A proline near the end of the iron transporter FeoA sits where a strand gives way to the protein's tail, and side chains from both halves of a designed antibody fragment gather around it. That fragment, an Fv, is our starting binder. All the structures and effects described here are computed predictions, and none has been checked in the lab.

The target: MPNNVCLLSDLTPGDSAIITSISEEAPDAVRRRLNDLGFAPGTPITMTRRAPMGDPSMFRLRDYNICLRKSEAQQLHVTTPTSP

The starting design: VH: DVQLQESGPSLVKPSQTLSLTCSVTGDSVTFGWWSWIRKFPGNRLEYMGYVSNNGKTGYNPSLKSRISITRDTSKNQYYLDLNSVTTEDTATYYCANALFIYWGQGTLVTVSA VL: DIVLTQSPATLSVTPGNSVSLSCRASQSAGTGLHWYQQKSHESPRLLIKAAKYRDSGIPSRFSGSGSGTDFTLSINSVETEDFGMYFCQQMYSFPLTFGGGTKLEIK

Numbering runs sequentially along each chain, not by an antibody scheme, and the proline is FeoA's Pro81. Each mutant is built on the running best and compared with it.

## Heavy-chain Ile101

In CDR-H3, heavy-chain Ile101 rests against FeoA's Pro44. What happens when p.Ile101Ala trims it to a methyl group?

Prediction: The swap is expected to hurt badly and is dropped. No reliable pose emerges, but alanine is probably too short to cover the proline ring.

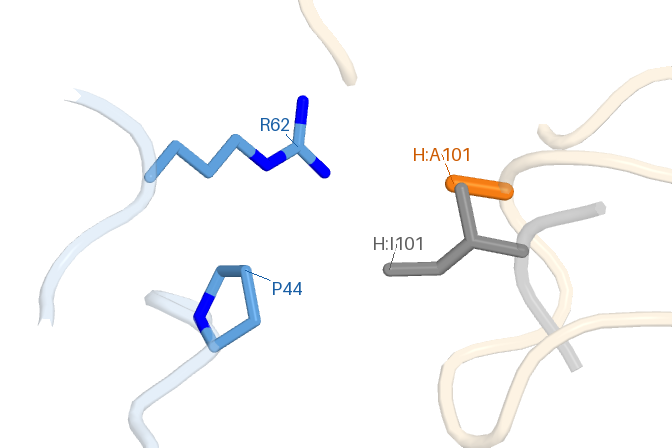
Heavy-chain p.Ile101Ala, with the old side chain gray, the new one orange, and FeoA's Pro44 and Arg62 blue. Each close-up shows one of several predicted models, with close polar atoms joined by dashes; the text counts only contacts that most of the models share.

## Light-chain Ser93

Light-chain Ser93, in CDR-L3, only grazes FeoA's Asn4. Does the longer amide of p.Ser93Asn matter?

Prediction: It comes out about even, so serine stays. The asparagine contacts FeoA's Asn3 and hydrogen-bonds to its backbone. Meanwhile, FeoA's Arg62 forms a salt bridge with light-chain Asp55 but also nears the positive light-chain Lys49, so gains and costs may cancel.

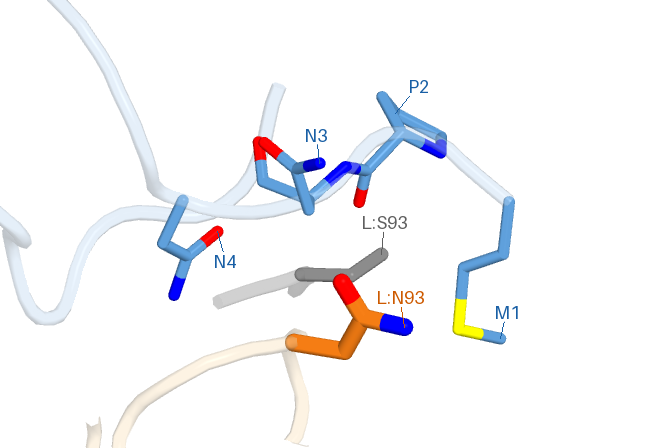
Light-chain p.Ser93Asn beside FeoA's Met1, Pro2, Asn3 and Asn4.

## Light-chain Lys49

From the framework, light-chain Lys49 lies against FeoA's Ile18 and Gly42 and hydrogen-bonds to the glycine's backbone. How does p.Lys49Val fare?

Prediction: Valine is expected to hurt, and lysine stays. The mutant's pose is uncertain, though a short hydrocarbon side chain cannot supply that hydrogen bond, which may explain the loss.

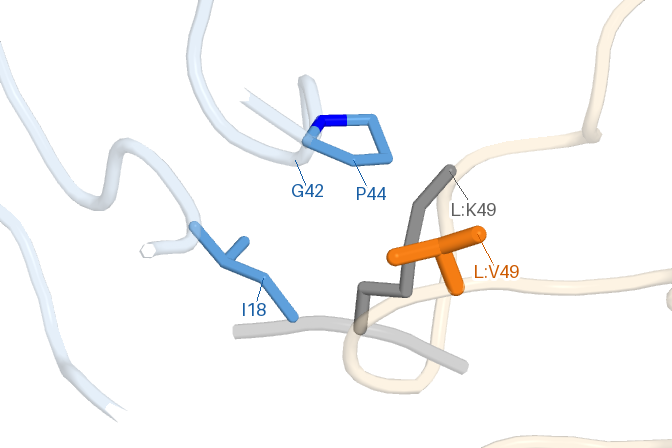
Light-chain p.Lys49Val with FeoA's Ile18, Gly42 and Pro44.

## Light-chain Leu96

Light-chain Leu96, in CDR-L3, presses on FeoA's Pro81. What does removing one carbon with p.Leu96Val do?

Prediction: This swap is expected to hurt and is set aside. There is no dependable structure to inspect, but valine plausibly falls short of the proline.

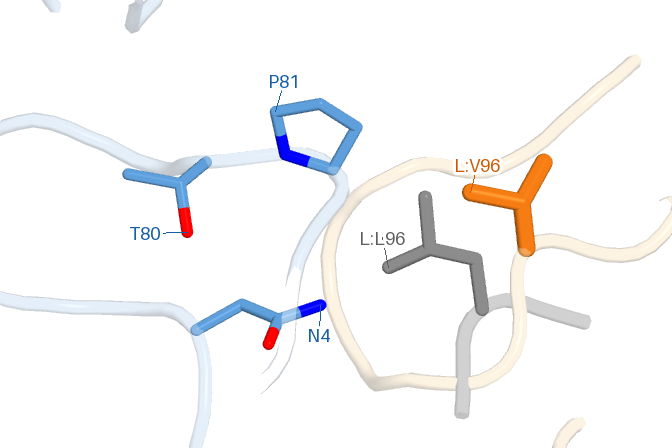
Light-chain p.Leu96Val near FeoA's Asn4, Thr80 and Pro81.

## Light-chain Thr31

In CDR-L1, light-chain Thr31 just brushes FeoA's Thr20. What if p.Thr31Trp puts a large ring there?

Prediction: Tryptophan is expected to hurt a great deal, so threonine remains. The complex cannot be modelled with confidence; perhaps the ring is too bulky for this spot.

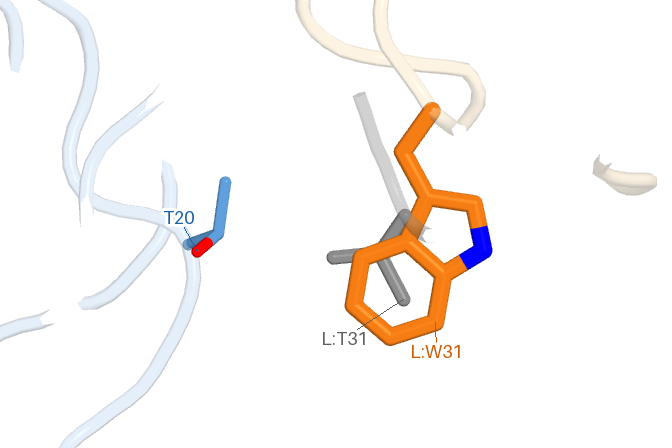
Light-chain p.Thr31Trp next to FeoA's Thr20.

## Light-chain Ala50

Light-chain Ala50, in CDR-L2, sits against FeoA's Thr20. How is the added hydroxyl of p.Ala50Ser received?

Prediction: It is expected to hurt, and alanine is kept. With the pose unresolved, one guess is that the hydroxyl gives up water without finding a new partner.

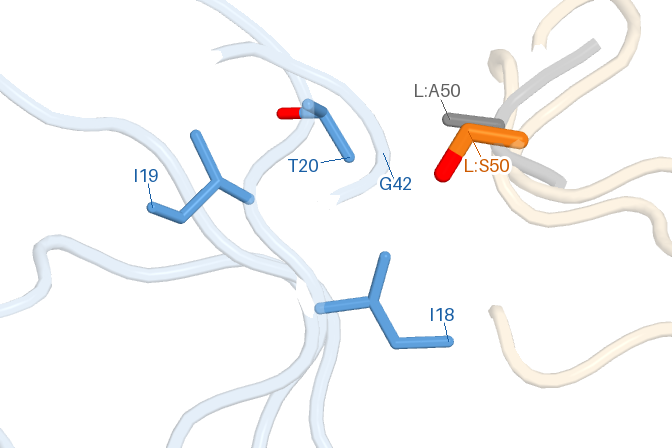
Light-chain p.Ala50Ser with FeoA's Ile18, Ile19, Thr20 and Gly42.

## Heavy-chain Gly32

Heavy-chain Gly32, in CDR-H1, makes glancing contact with FeoA's Gly14 and Ser16. What comes of p.Gly32Tyr?

Prediction: The tyrosine is expected to hurt and is not kept. No trustworthy pose shows why, but the loop may need glycine's small size or flexibility.

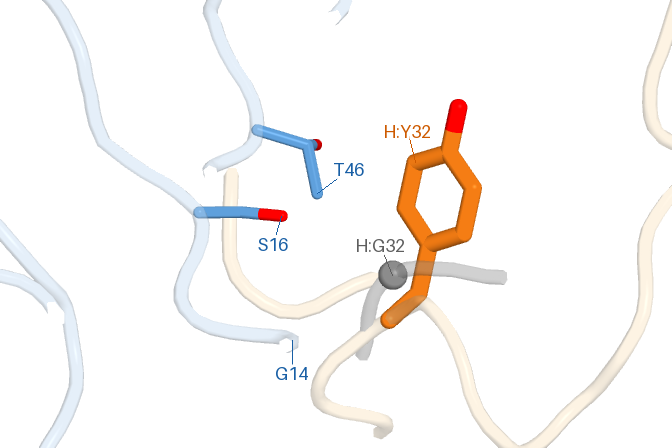
Heavy-chain p.Gly32Tyr near FeoA's Gly14, Ser16 and Thr46.

## Heavy-chain Trp33 and light-chain Met91

Heavy-chain Trp33, in CDR-H1, spans FeoA's Asp15, Ser16 and Thr80 through Thr82. Light-chain Met91, in CDR-L3, covers FeoA's Thr79 through Pro81. What happens with p.Trp33Lys/p.Met91Phe?

Prediction: Together they are expected to help greatly, and this mutant becomes the running best. The binder shifts, leaving the lysine only skimming FeoA's Ser83. The phenylalanine keeps methionine's partners and adds hydrogen bonding from its backbone to FeoA's Thr82.

Heavy-chain Leu99 now reaches FeoA's Pro81, and light-chain Tyr53 bonds to the backbone of FeoA's Thr20. Along the target's tail, heavy-chain Tyr50 trades its Thr82 contact and Ser83 hydrogen bond for Pro84. Light-chain Tyr92 loses its backbone bond to FeoA's Asn4. Moving bulk between the chains may seat the tail better, but neither swap can be credited alone.

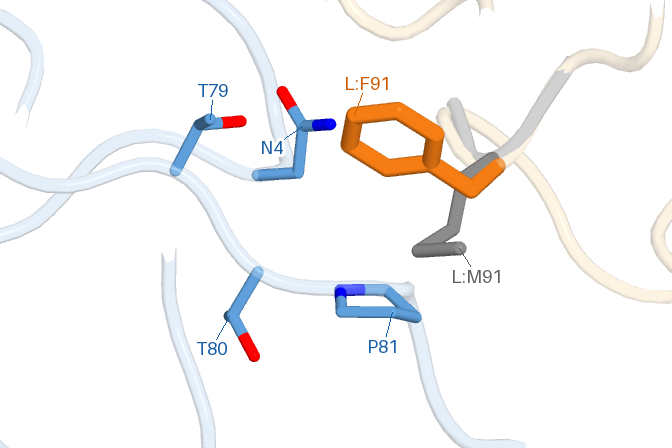
Light-chain p.Met91Phe, with the old binder laid onto the new pose, beside FeoA's Asn4, Thr79, Thr80 and Pro81.

## Heavy-chain Asn53

In CDR-H2, heavy-chain Asn53 touches FeoA's Gly14 and now hydrogen-bonds to the backbone of neighboring Pro13. Does p.Asn53Ser change things?

Prediction: Little difference is expected, and asparagine stays. Serine loses the glycine contact but keeps the hydrogen bond, which may be all this position needs.

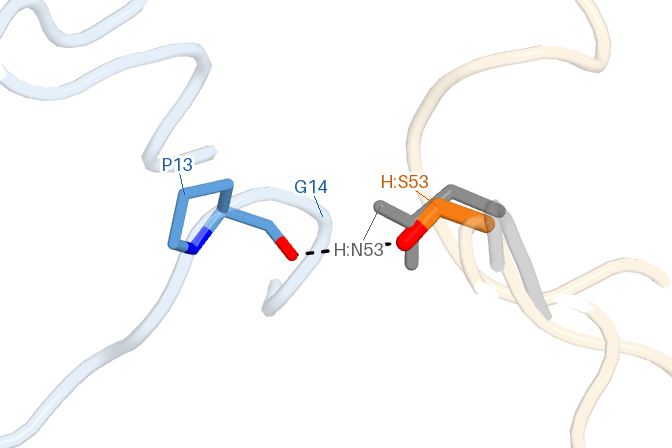
Heavy-chain p.Asn53Ser with FeoA's Pro13 and Gly14.

## Light-chain Thr31 revisited

In the shifted pose, light-chain Thr31 has no consistent contact with FeoA. What about p.Thr31Val, which exchanges its hydroxyl for a methyl?

Prediction: Valine is expected to help and joins the running best. Its backbone hydrogen-bonds to FeoA's Asn4. Heavy-chain Tyr50 gains a bond to FeoA's Ser83 and light-chain Ala50 meets FeoA's Ile18, while light-chain Tyr92 loses a bond to FeoA's Thr82. A compact nonpolar group may settle against the target's N-terminus without the bulk of tryptophan, though that was tried before the shift.

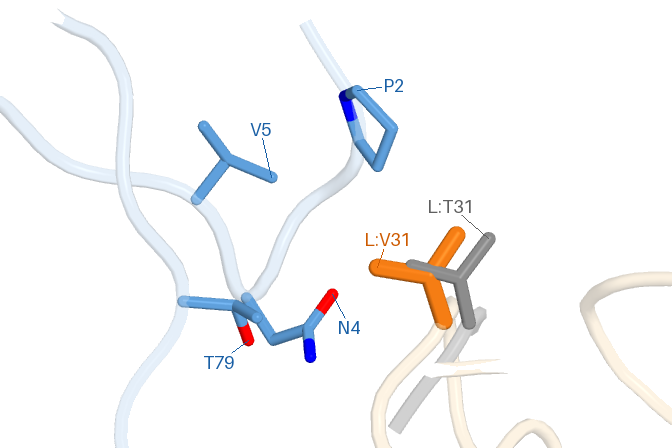
Light-chain p.Thr31Val among FeoA's Pro2, Asn4, Val5 and Thr79.

## Light-chain Phe94

Light-chain Phe94, in CDR-L3, lies along FeoA's Ser83 and Pro84. How does the larger ring of p.Phe94Trp do?

Prediction: This swap is expected to help and is carried forward. Tryptophan keeps both contacts and extends to FeoA's Thr82. Broader coverage of the tail seems to outweigh losing the bond between heavy-chain Tyr50 and FeoA's Ser83.

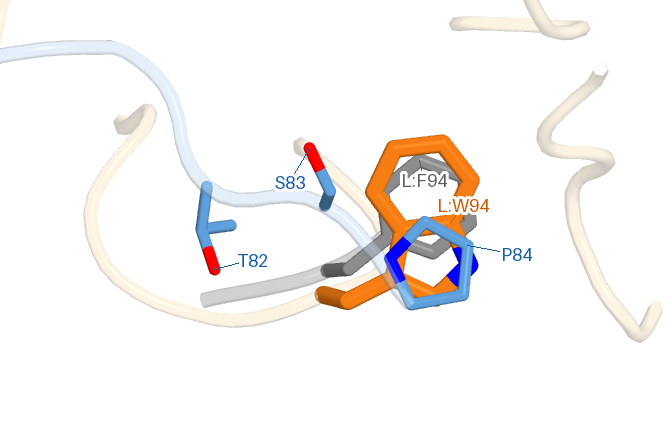
Light-chain p.Phe94Trp alongside FeoA's Thr82, Ser83 and Pro84.

## Light-chain Leu96 revisited

Light-chain Leu96 now has only faint contact with FeoA's Thr82. What does the polar swap p.Leu96Gln bring?

Prediction: Glutamine is expected to hurt, so leucine stays. The amide bonds to the backbone of FeoA's Thr82, light-chain Trp94 bonds to that same residue, and heavy-chain Lys33 forms a salt bridge with FeoA's Asp15. However, light-chain Val31 loses its bond to FeoA's Asn4. These contacts do not readily explain the result; partly burying a polar group may be costly.

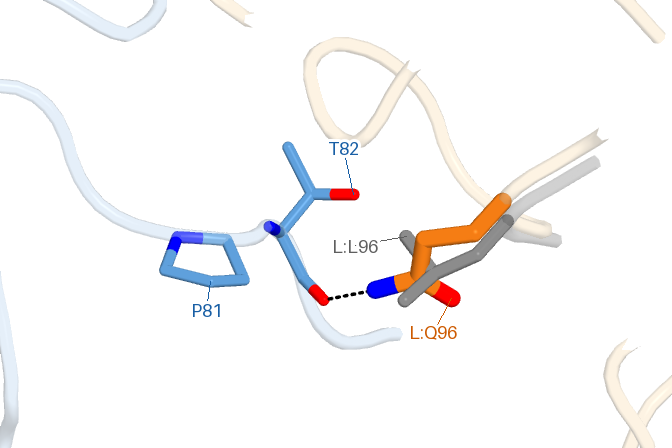
Light-chain p.Leu96Gln beside FeoA's Pro81 and Thr82.

## Heavy-chain Gly32 and Leu99

Heavy-chain Gly32 grazes FeoA's Gly14, while heavy-chain Leu99, in CDR-H3, nestles among FeoA's Ser16, Ala17, Ile18, Pro44 and Pro81. What follows from p.Gly32Tyr/p.Leu99Phe?

Prediction: The pair is expected to hurt severely, and neither is kept. The tyrosine reaches FeoA's Thr46, and the phenylalanine retains leucine's partners except Pro44. Light-chain Val31 loses its bond to FeoA's Asn4, and light-chain Tyr53 its packing against FeoA's Thr20. The rings may nudge the binder out of place. Tyrosine was unfavorable alone earlier, so phenylalanine's share is unknown.

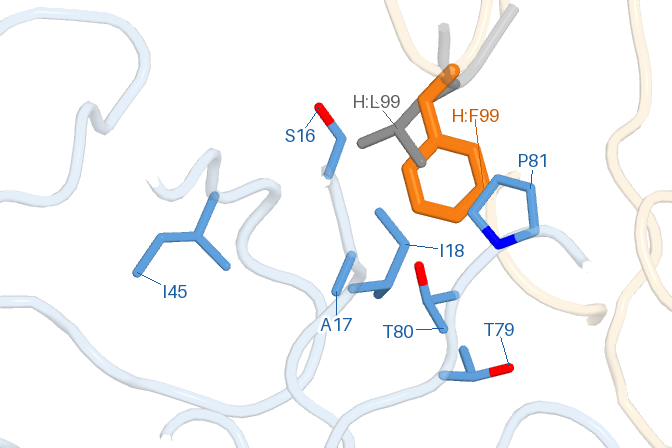
Heavy-chain p.Leu99Phe with FeoA residues including Ser16, Ala17, Ile18 and Pro81.

## Heavy-chain Phe31

In CDR-H1, heavy-chain Phe31 leans on FeoA's Gly14. What happens without the ring, in p.Phe31Leu?

Prediction: The effect is expected to be neutral, and phenylalanine remains. Leucine contacts FeoA's Thr48 instead, apparently an even trade.

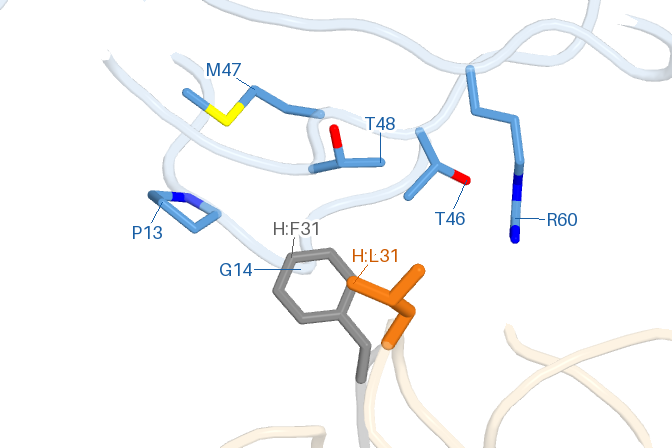
Heavy-chain p.Phe31Leu near FeoA residues including Gly14, Thr48 and Arg60.

## Light-chain Tyr92

Light-chain Tyr92, in CDR-L3, now rests on FeoA's Asn3 and Asn4. How does the smaller side chain of p.Tyr92Asn compare?

Prediction: No real change is expected, so tyrosine stays. Asparagine still contacts FeoA's Asn4, suggesting that the ring's extra reach adds little.

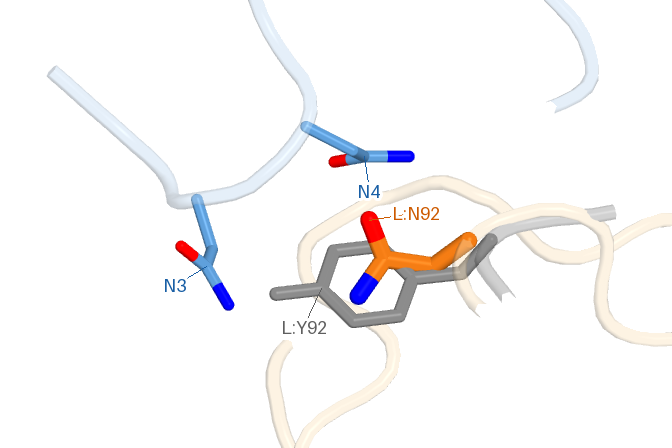
Light-chain p.Tyr92Asn with FeoA's Asn3 and Asn4.

## What FeoA wants from a binder

The best design overall carries heavy-chain p.Trp33Lys and light-chain p.Thr31Val/p.Met91Phe/p.Phe94Trp, and is predicted to be far better than the start.

Its sequence: VH: DVQLQESGPSLVKPSQTLSLTCSVTGDSVTFGKWSWIRKFPGNRLEYMGYVSNNGKTGYNPSLKSRISITRDTSKNQYYLDLNSVTTEDTATYYCANALFIYWGQGTLVTVSA VL: DIVLTQSPATLSVTPGNSVSLSCRASQSAGVGLHWYQQKSHESPRLLIKAAKYRDSGIPSRFSGSGSGTDFTLSINSVETEDFGMYFCQQFYSWPLTFGGGTKLEIK

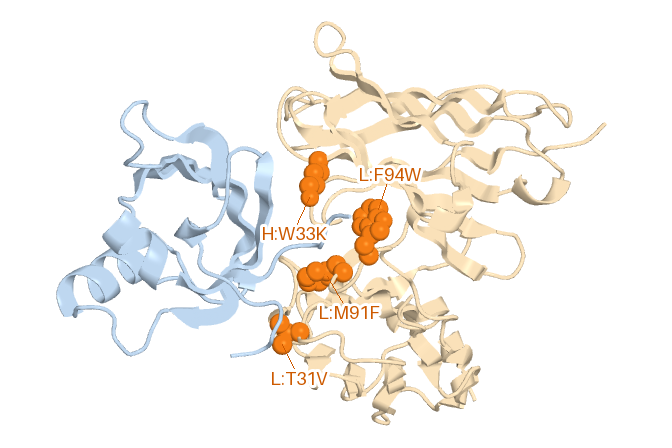
The final complex, with FeoA pale blue, the binder pale orange, and side chains that differ from the start as orange spheres.

The predictions favor aromatic side chains along FeoA's Thr79 to Pro84: light-chain Trp94, and light-chain Phe91 introduced together with heavy-chain Lys33. They also favor a compact, nonpolar light-chain Val31, which ends up against FeoA's Pro2 and Thr79.

Around FeoA's Ile18 and Pro44, they favor keeping the aliphatic heavy-chain Leu99 and Ile101, the small light-chain Ala50, and light-chain Lys49 with its long reach to the target's backbone. Heavy-chain positions 31 and 53 and light-chain positions 92 and 93 look more forgiving.

They argue against shortening heavy-chain Ile101 or light-chain Lys49, placing large rings at heavy-chain 32 or light-chain 31, adding a hydroxyl at light-chain 50, and making light-chain Leu96 smaller or polar, even when new hydrogen bonds appear.